# Tuning a nanobody against an archaeal M23 peptidase

An exposed tryptophan was the landmark of this site, sitting on a strand just past a glycine-rich loop. The target was an M23 family metallopeptidase from a Candidatus Woesearchaeota archaeon (possibly just one domain of it), and the binder was a 126-residue nanobody. Nothing was tested at the bench, and all structures and binding effects here were computed.

Target sequence: MSQTKNVYALPFNKKDLIKAISHPKAHFAHLSNAIDFILPLGTKVLASKAGKVIDIKVDSNKGGFEPKYNDMKFVNYLTIKHSNKEYSQYVHLKHNGSLVKIGDKVKQGQPIALSGNTGFTTAPHLHFHIFKFVKTGIGWETLKIKFKEKVFVDKTDNPVPKKFNKTLKELERVRKSLK

Starting nanobody: EVQLLESGGGLVQAGDSLRLSCAASGRTLINTVMGWFRQAPGKEREFVAAIIWSEDFTYYADSVKGRFTISRDNAKNTVYLQMNSLKPEDTAIYYCAAQTRNLASNFYSSNDYDYWGQGTQVTVSS

In silico complex, binder last:
Amino acid sequence: MSQTKNVYALPFNKKDLIKAISHPKAHFAHLSNAIDFILPLGTKVLASKAGKVIDIKVDSNKGGFEPKYNDMKFVNYLTIKHSNKEYSQYVHLKHNGSLVKIGDKVKQGQPIALSGNTGFTTAPHLHFHIFKFVKTGIGWETLKIKFKEKVFVDKTDNPVPKKFNKTLKELERVRKSLK
Amino acid sequence: EVQLLESGGGLVQAGDSLRLSCAASGRTLINTVMGWFRQAPGKEREFVAAIIWSEDFTYYADSVKGRFTISRDNAKNTVYLQMNSLKPEDTAIYYCAAQTRNLASNFYSSNDYDYWGQGTQVTVSS
């Protein structure tokens, strides 16, 4: 696993951070370096580094921890291209929550979006990663992030809240029936 | 809704070249991933090539590296597959595909492509 060449700022004001998590069962393989930042719903998301906005999807107003929400049509996200062919992605954004347009050049710390709870989620958070394109695996992978700030990322295997036990059993039953 | 239309297939001799085109219409997908897949009779559909539309970054199956080149024309919303040094083993229906999901997508897997063309036949005789 490679580390970023660029140094990145936190994609939010540090005072808004409730907890940073990288759960091994959710963040593995190409996503192993992704971080979930637990933030209040609607927190301003900031560009981690200067770059160009290359993709925005903010048309979903749906989310939850049900199998159907694993379809990417329900997730909102924004992607920025940086120097050294590194890309940042900001995921689970609020419906219509972009503050920028595709093609915009942004500065580090510039507000770009509002955090949300769209797509396959158990709670409001910002899924954040830096990635590069590679010729192996699935064609891209996340990088270990060099942050300007000191940040503790909890990597322990935290159980899903009990209110989602039905969903987990249903997903497991469906998965076994398909082999 | 996106529609993809392939063209440029045909019957050629081994060693010949062909250029396939894939015109996209409807919603634009030009800032995502476009790919070519092929399916020979009695075989599973297999990956041929892909291009990251926003970057000059390309992917190829080992069997076509050095012989095939994928490219795009932003003005025409069109992806091309230049196929050189064709072999009988390249005989297949060639499909253009597009995916709108960069997150968690496998660029080599047909299951991760959301839109498909109807295909164009390429036949290479010895």

Numbering runs sequentially along each chain, with no antibody scheme. The nanobody's CDR2 lay against the target's K81, Y87 and F133, while CDR3 reached from the target's M72 to that tryptophan, W140, and the adjoining loop. Each round was compared with the baseline, meaning the best design up to that point.

## Round 1: L103P

The binder's L103, in CDR3, rested against the target's M72 and V91. With proline there, the design ranked lower, and the change was dropped.

The variant could not be placed reliably, so it had no contacts to interpret. Proline restricts the backbone, which may have suited the loop poorly in this sequence.

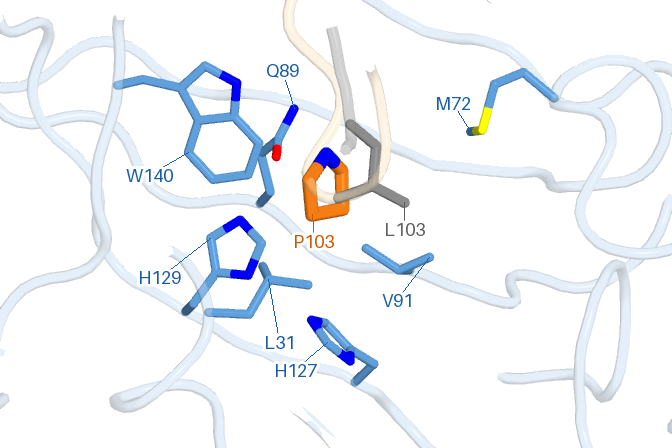
L103P, with the old side chain in gray, the new one in orange, and target residues including M72, Q89 and V91 in blue. The close-ups each come from a single predicted structure, whose polar contacts are dashed; some don't hold up in repeat predictions, and the text doesn't count them.

## Round 2: N31F and L103V

The binder's N31, in CDR1, only grazed the target's I54, D55 and I102, while L103 met M72 and V91. Replacing them with phenylalanine and valine decreased predicted affinity sharply, so neither was kept.

No dependable binding arrangement emerged. The ring may have crowded D55, or valine may have fit the hydrophobic patch badly, but the two effects could not be separated.

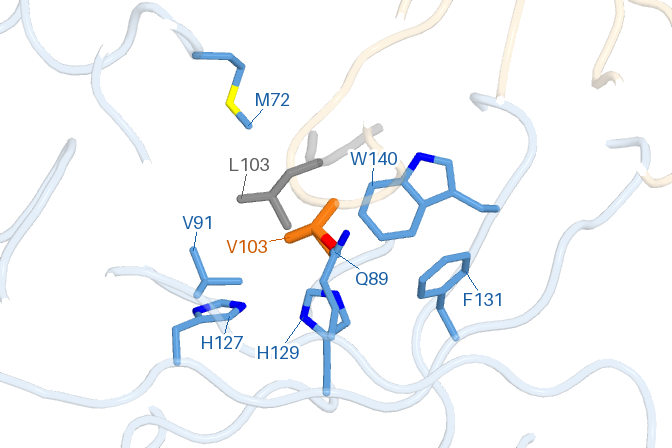
L103V with target residues including M72, Q89, V91 and W140.

## Round 3: S105V

The binder's S105, in CDR3, hydrogen-bonded through its backbone to the target's W140. The valine version underperformed badly in silico and was discarded.

Its position on the target was uncertain. Valine retains the same backbone groups, but branching so close to the main chain may have disfavored the turn that presented them to W140.

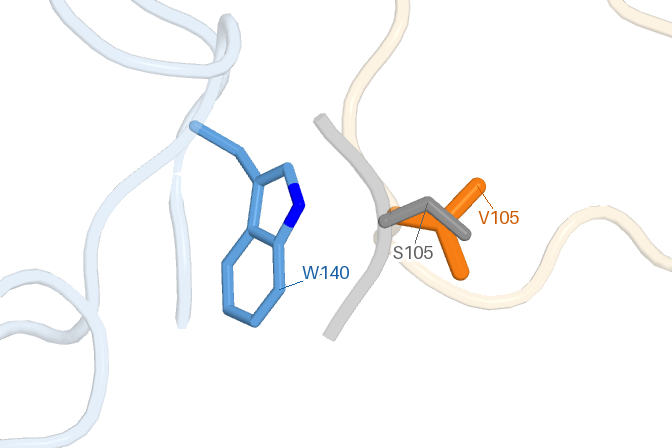
S105V beside the target's W140.

## Round 4: F57I

In CDR2, the binder's F57 lay across the target's F133, V134 and K135. Isoleucine increased predicted affinity, and F57I entered the baseline.

I57 touched only F133, so added contact did not explain the gain. A smaller hydrophobic side chain may simply have settled more easily against that ring.

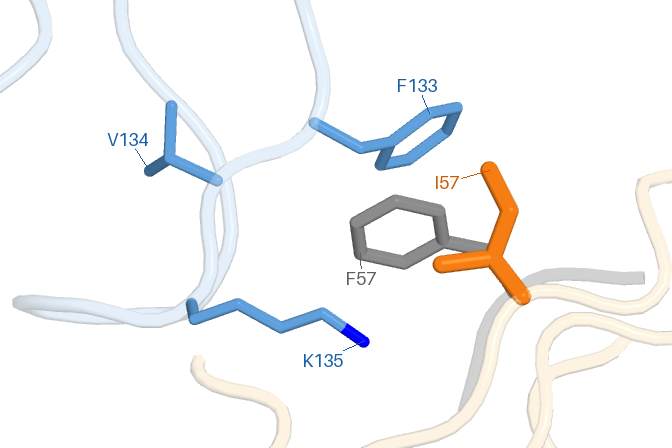
F57I with the target's F133, V134 and K135.

## Round 5: Y108L

The binder's Y108, in CDR3, hydrogen-bonded to the backbone of the target's K135 and leaned on G137 and I138. Leucine ranked far lower, leaving the baseline as it was.

The complex was too uncertain to read. Leucine offers neither a hydroxyl nor a flat ring, and both plausibly helped against a loop whose glycines leave the backbone exposed.

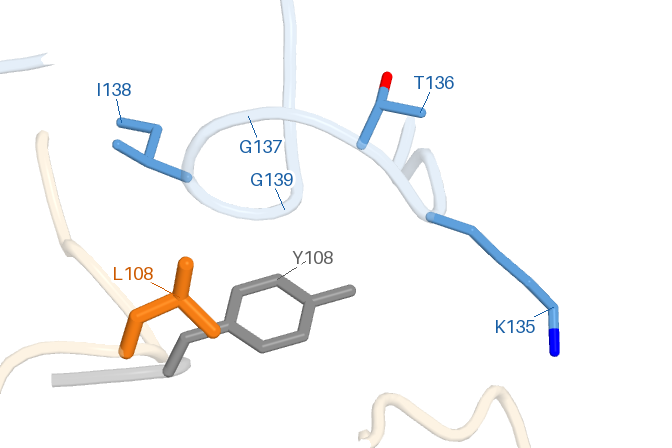
Y108L against the target loop from K135 to G139.

## Round 6: A104P

The binder's A104, in CDR3, touched the target's M72. Proline underperformed in silico and was not carried forward.

P104 met W140 instead, and its neighbors shifted. The binder's R101 moved from the target's F133 to M72, N102 moved from M72 to D55, and L103 lost a backbone hydrogen bond to the target's H30. The proline seemed to have reshaped the whole segment.

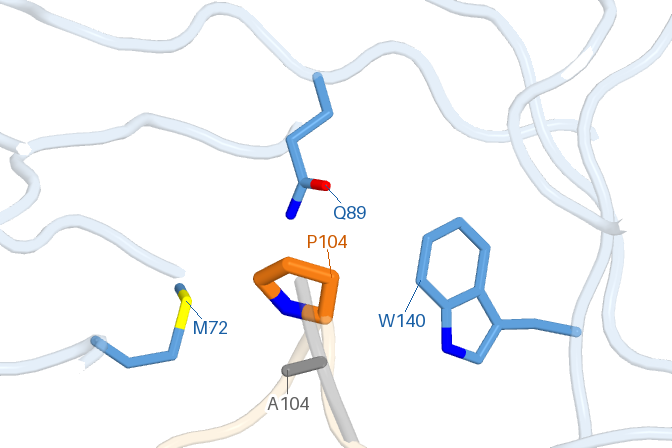
A104P with the target's M72, Q89 and W140.

## Round 7: N102M

The binder's N102, also in CDR3, sat against the target's M72. Predicted affinity decreased with methionine, so asparagine stayed.

M102 reached the target's I54 and F133, and its backbone hydrogen-bonded to Q89. However, the binder's R101 again traded F133 for M72, and L103 again lost its bond to H30. The longer, greasier side chain probably found its own site at the expense of the loop's fit.

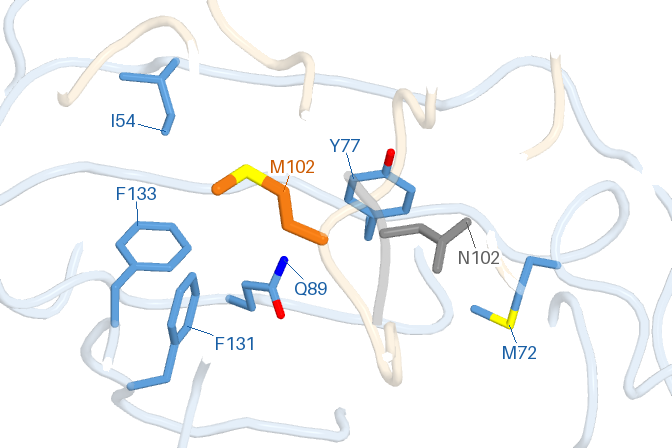
N102M among target residues including I54, M72, Q89 and F133.

## Round 8: N106I

In CDR3, the binder's N106 contacted the target's I138. Isoleucine brought a large decrease in predicted affinity and was rejected.

No trustworthy pose was found, although two isoleucines might seem natural partners. Asparagine tolerates backbone angles that isoleucine resists, so its role may have been to shape the turn.

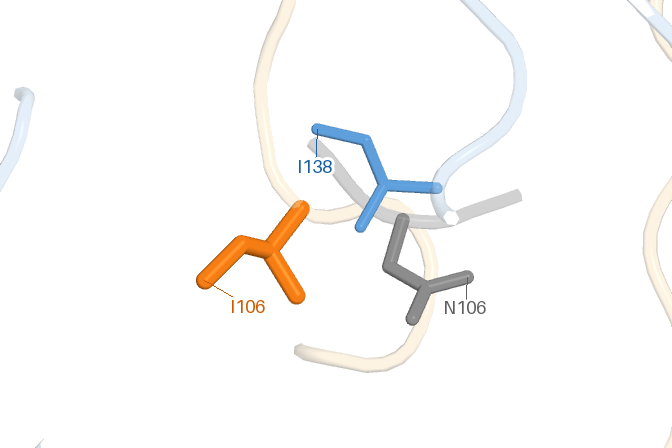
N106I next to the target's I138.

## Round 9: F107L

The binder's F107, in CDR3, nestled against the target's F133, G139 and W140, with a main-chain hydrogen bond to the backbone of I138. The leucine variant ranked below the baseline and was set aside.

L107 kept that bond and touched I138 and G139, but reached neither aromatic residue. The binder's Y59 gained a hydrogen bond to the backbone of V134, while E55, R101 and Y108 lost packing against the target's K81, F133 and G137, respectively. A ring was probably needed to span F133 and W140.

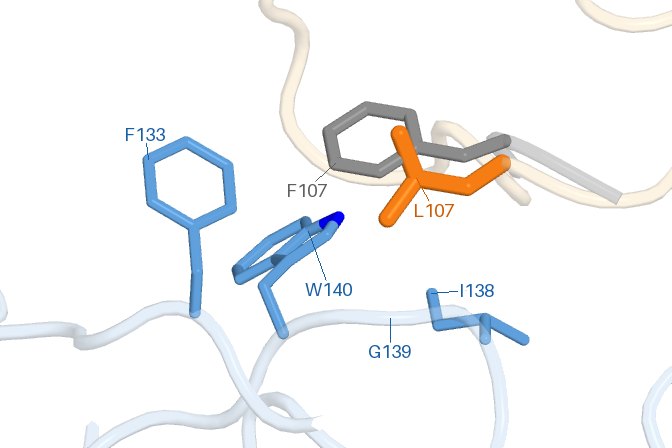
F107L with the target's F133, I138, G139 and W140.

## Round 10: L103P

In the baseline carrying F57I, the binder's L103 touched the target's M72 and V91 and made a backbone hydrogen bond to H30. Proline outperformed it in silico and joined the baseline.

P103 gave up that bond but fitted against M72, Y77, Q89 and V91, suggesting that its compact ring suited this patch. The same change had lost in round 1, when only position 57 differed. The contacts did not explain the reversal, so any advantage of proline apparently depended on the surrounding design.

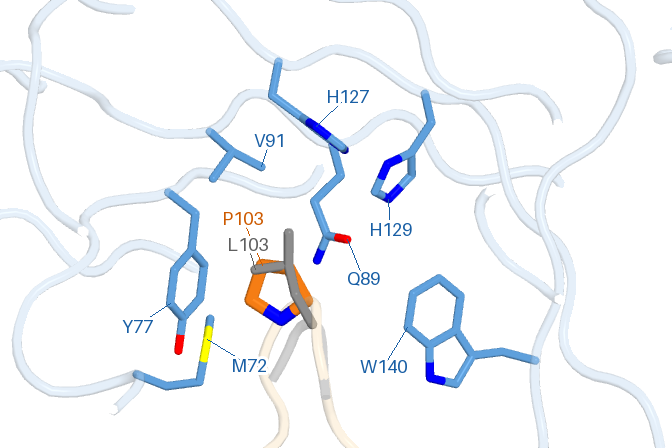
L103P among target residues including M72, Y77, Q89 and V91.

## Round 11: Y108S

The binder's Y108 still bonded to the target's K135 backbone and covered G137 and I138. With serine, predicted affinity decreased steeply, and tyrosine remained.

The model could not settle on a placement. Serine has a hydroxyl, but probably held it too close to the main chain to reach K135, and it had no ring to cover the loop.

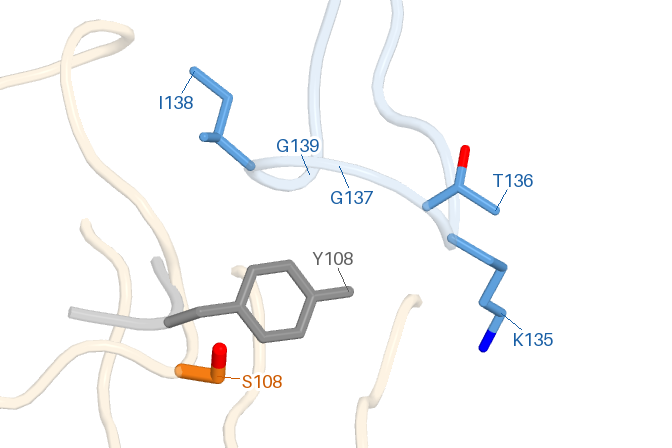
Y108S with target residues including K135, G137 and I138.

## Round 12: A104S

The binder's A104 lay against the target's M72. Serine left the ranking essentially unchanged, and the baseline kept alanine.

S104 touched M72 just as alanine had. Taken with A104P, this suggested that the position accepted small residues that left the backbone unconstrained.

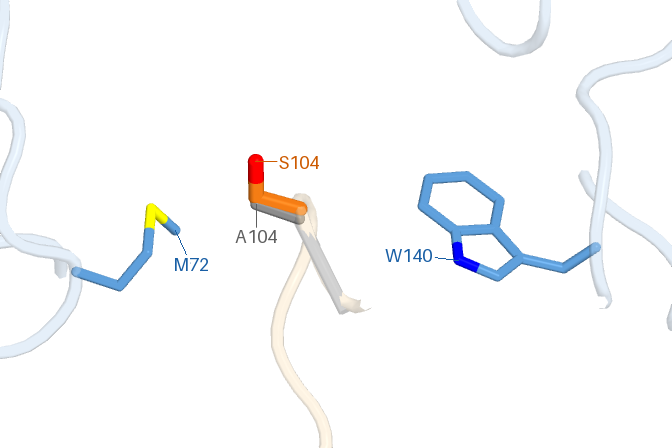
A104S with the target's M72 and W140.

## Round 13: Y108K

Here lysine replaced the binder's Y108, the partner of the target's K135, G137 and I138. It underperformed by a wide margin in silico and was dropped.

K108 hydrogen-bonded to the backbone of G137, but the K135 bond and the packing were gone. Along with leucine and serine, it implied that greasiness, a hydroxyl or length alone could not replace tyrosine.

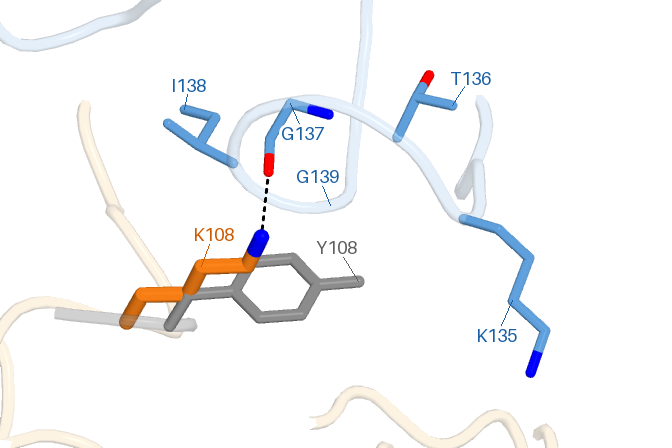
Y108K beside the target loop containing K135, G137 and I138.

## Round 14: N102W and P103T

The binder's N102 touched the target's M72 and Y77, and P103 met M72, Y77, Q89 and V91. The tryptophan and threonine pair ranked much lower, and neither change was retained.

W102 lay against I54 and F133 and hydrogen-bonded to D55, while T103 touched D55 and bonded to Q89. Both had left M72, and the binder's R101 lost its backbone bond to Y77 and its contact with F133. The move at 102 resembled N102M, hinting that bulk displaced the loop, though losing the proline could also have contributed.

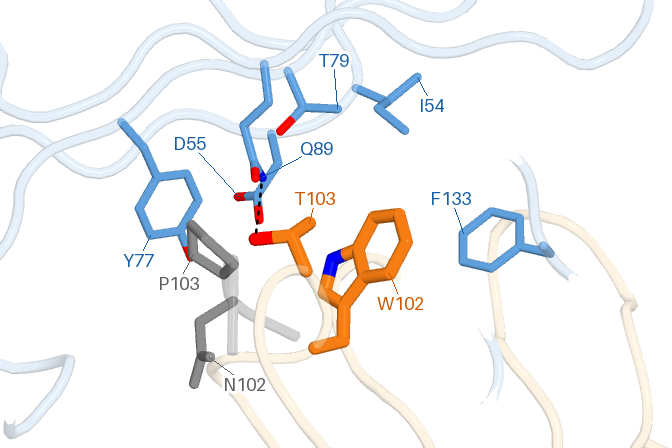
N102W and P103T, with the old binder laid onto the new pose, near target residues including I54, D55, Q89 and F133.

## Round 15: I52P and T100R

The binder's I52, in CDR2, rested on the target's F133, and T100, in CDR3, scarcely reached Y77. Proline and arginine together increased predicted affinity, and both were kept.

P52 still met F133. R100 formed a salt bridge with the target's D55, hydrogen-bonded to Y77 and the backbone of I56, and lay along K57. Elsewhere, the binder's I30 gained contact with I54, and the S54 backbone bonded to K81 and Y87. The binder's E55 lost packing on those two residues, and T58 lost its backbone bond to K135. Arginine's reach to an acidic partner was an appealing explanation, but neither change was tested alone.

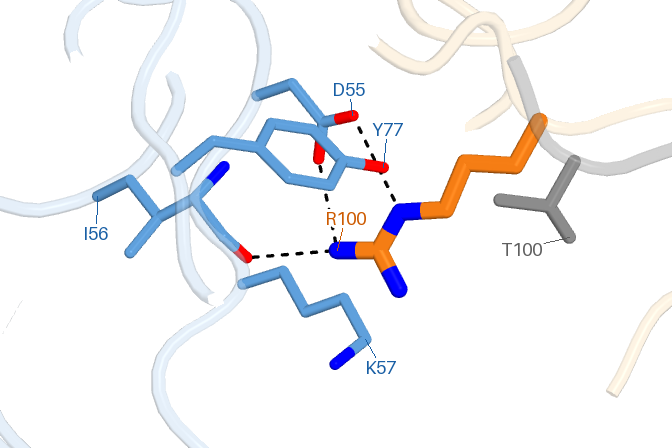
T100R with the target's D55, I56, K57 and Y77.

## What this target wants from a binder

The best design combined I52P, F57I, T100R and L103P. It ranked far above the starting nanobody, and its predicted interface was confident.

Final nanobody: EVQLLESGGGLVQAGDSLRLSCAASGRTLINTVMGWFRQAPGKEREFVAAIPWSEDITYYADSVKGRFTISRDNAKNTVYLQMNSLKPEDTAIYYCAAQRRNPASNFYSSNDYDYWGQGTQVTVSS

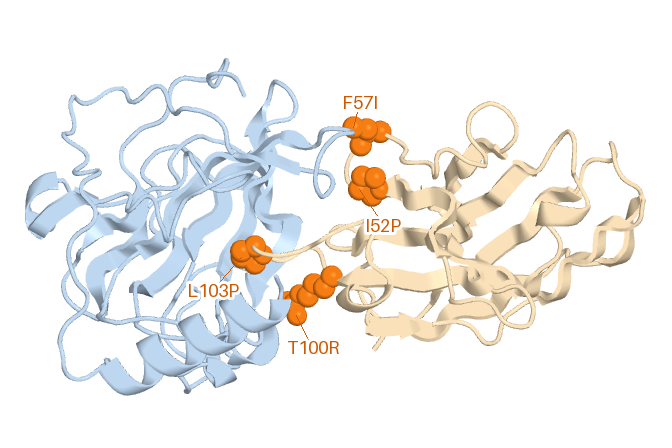
The final complex, with the target in pale blue, the binder in pale orange, and the changed side chains as orange spheres.

The predictions favored leaving binder positions 105 to 108 intact. Serine and asparagine probably shaped the turn, phenylalanine at 107 spanned the target's F133 and W140, and tyrosine at 108 covered the loop while bonding to the K135 backbone. Branched aliphatic replacements fared poorly throughout this stretch, as did serine and lysine at 108.

Around the target's M72, they favored compact binder residues: asparagine at 102, proline at 103 once I57 was present, and alanine or serine at 104. Designs with bulk at 102 or proline at 104 rearranged the loop and ranked lower.

Against the target's F133, the models preferred isoleucine to phenylalanine at binder position 57. Arginine at 100, reaching the target's D55, was favored together with proline at 52. The binder's E55, salt-bridged to K81, and Y59, bonded to the loop backbone, also contributed contacts but were never varied. Overall, the predictions favored reaching nearby polar groups while preserving the shape of CDR3 and its aromatic contacts.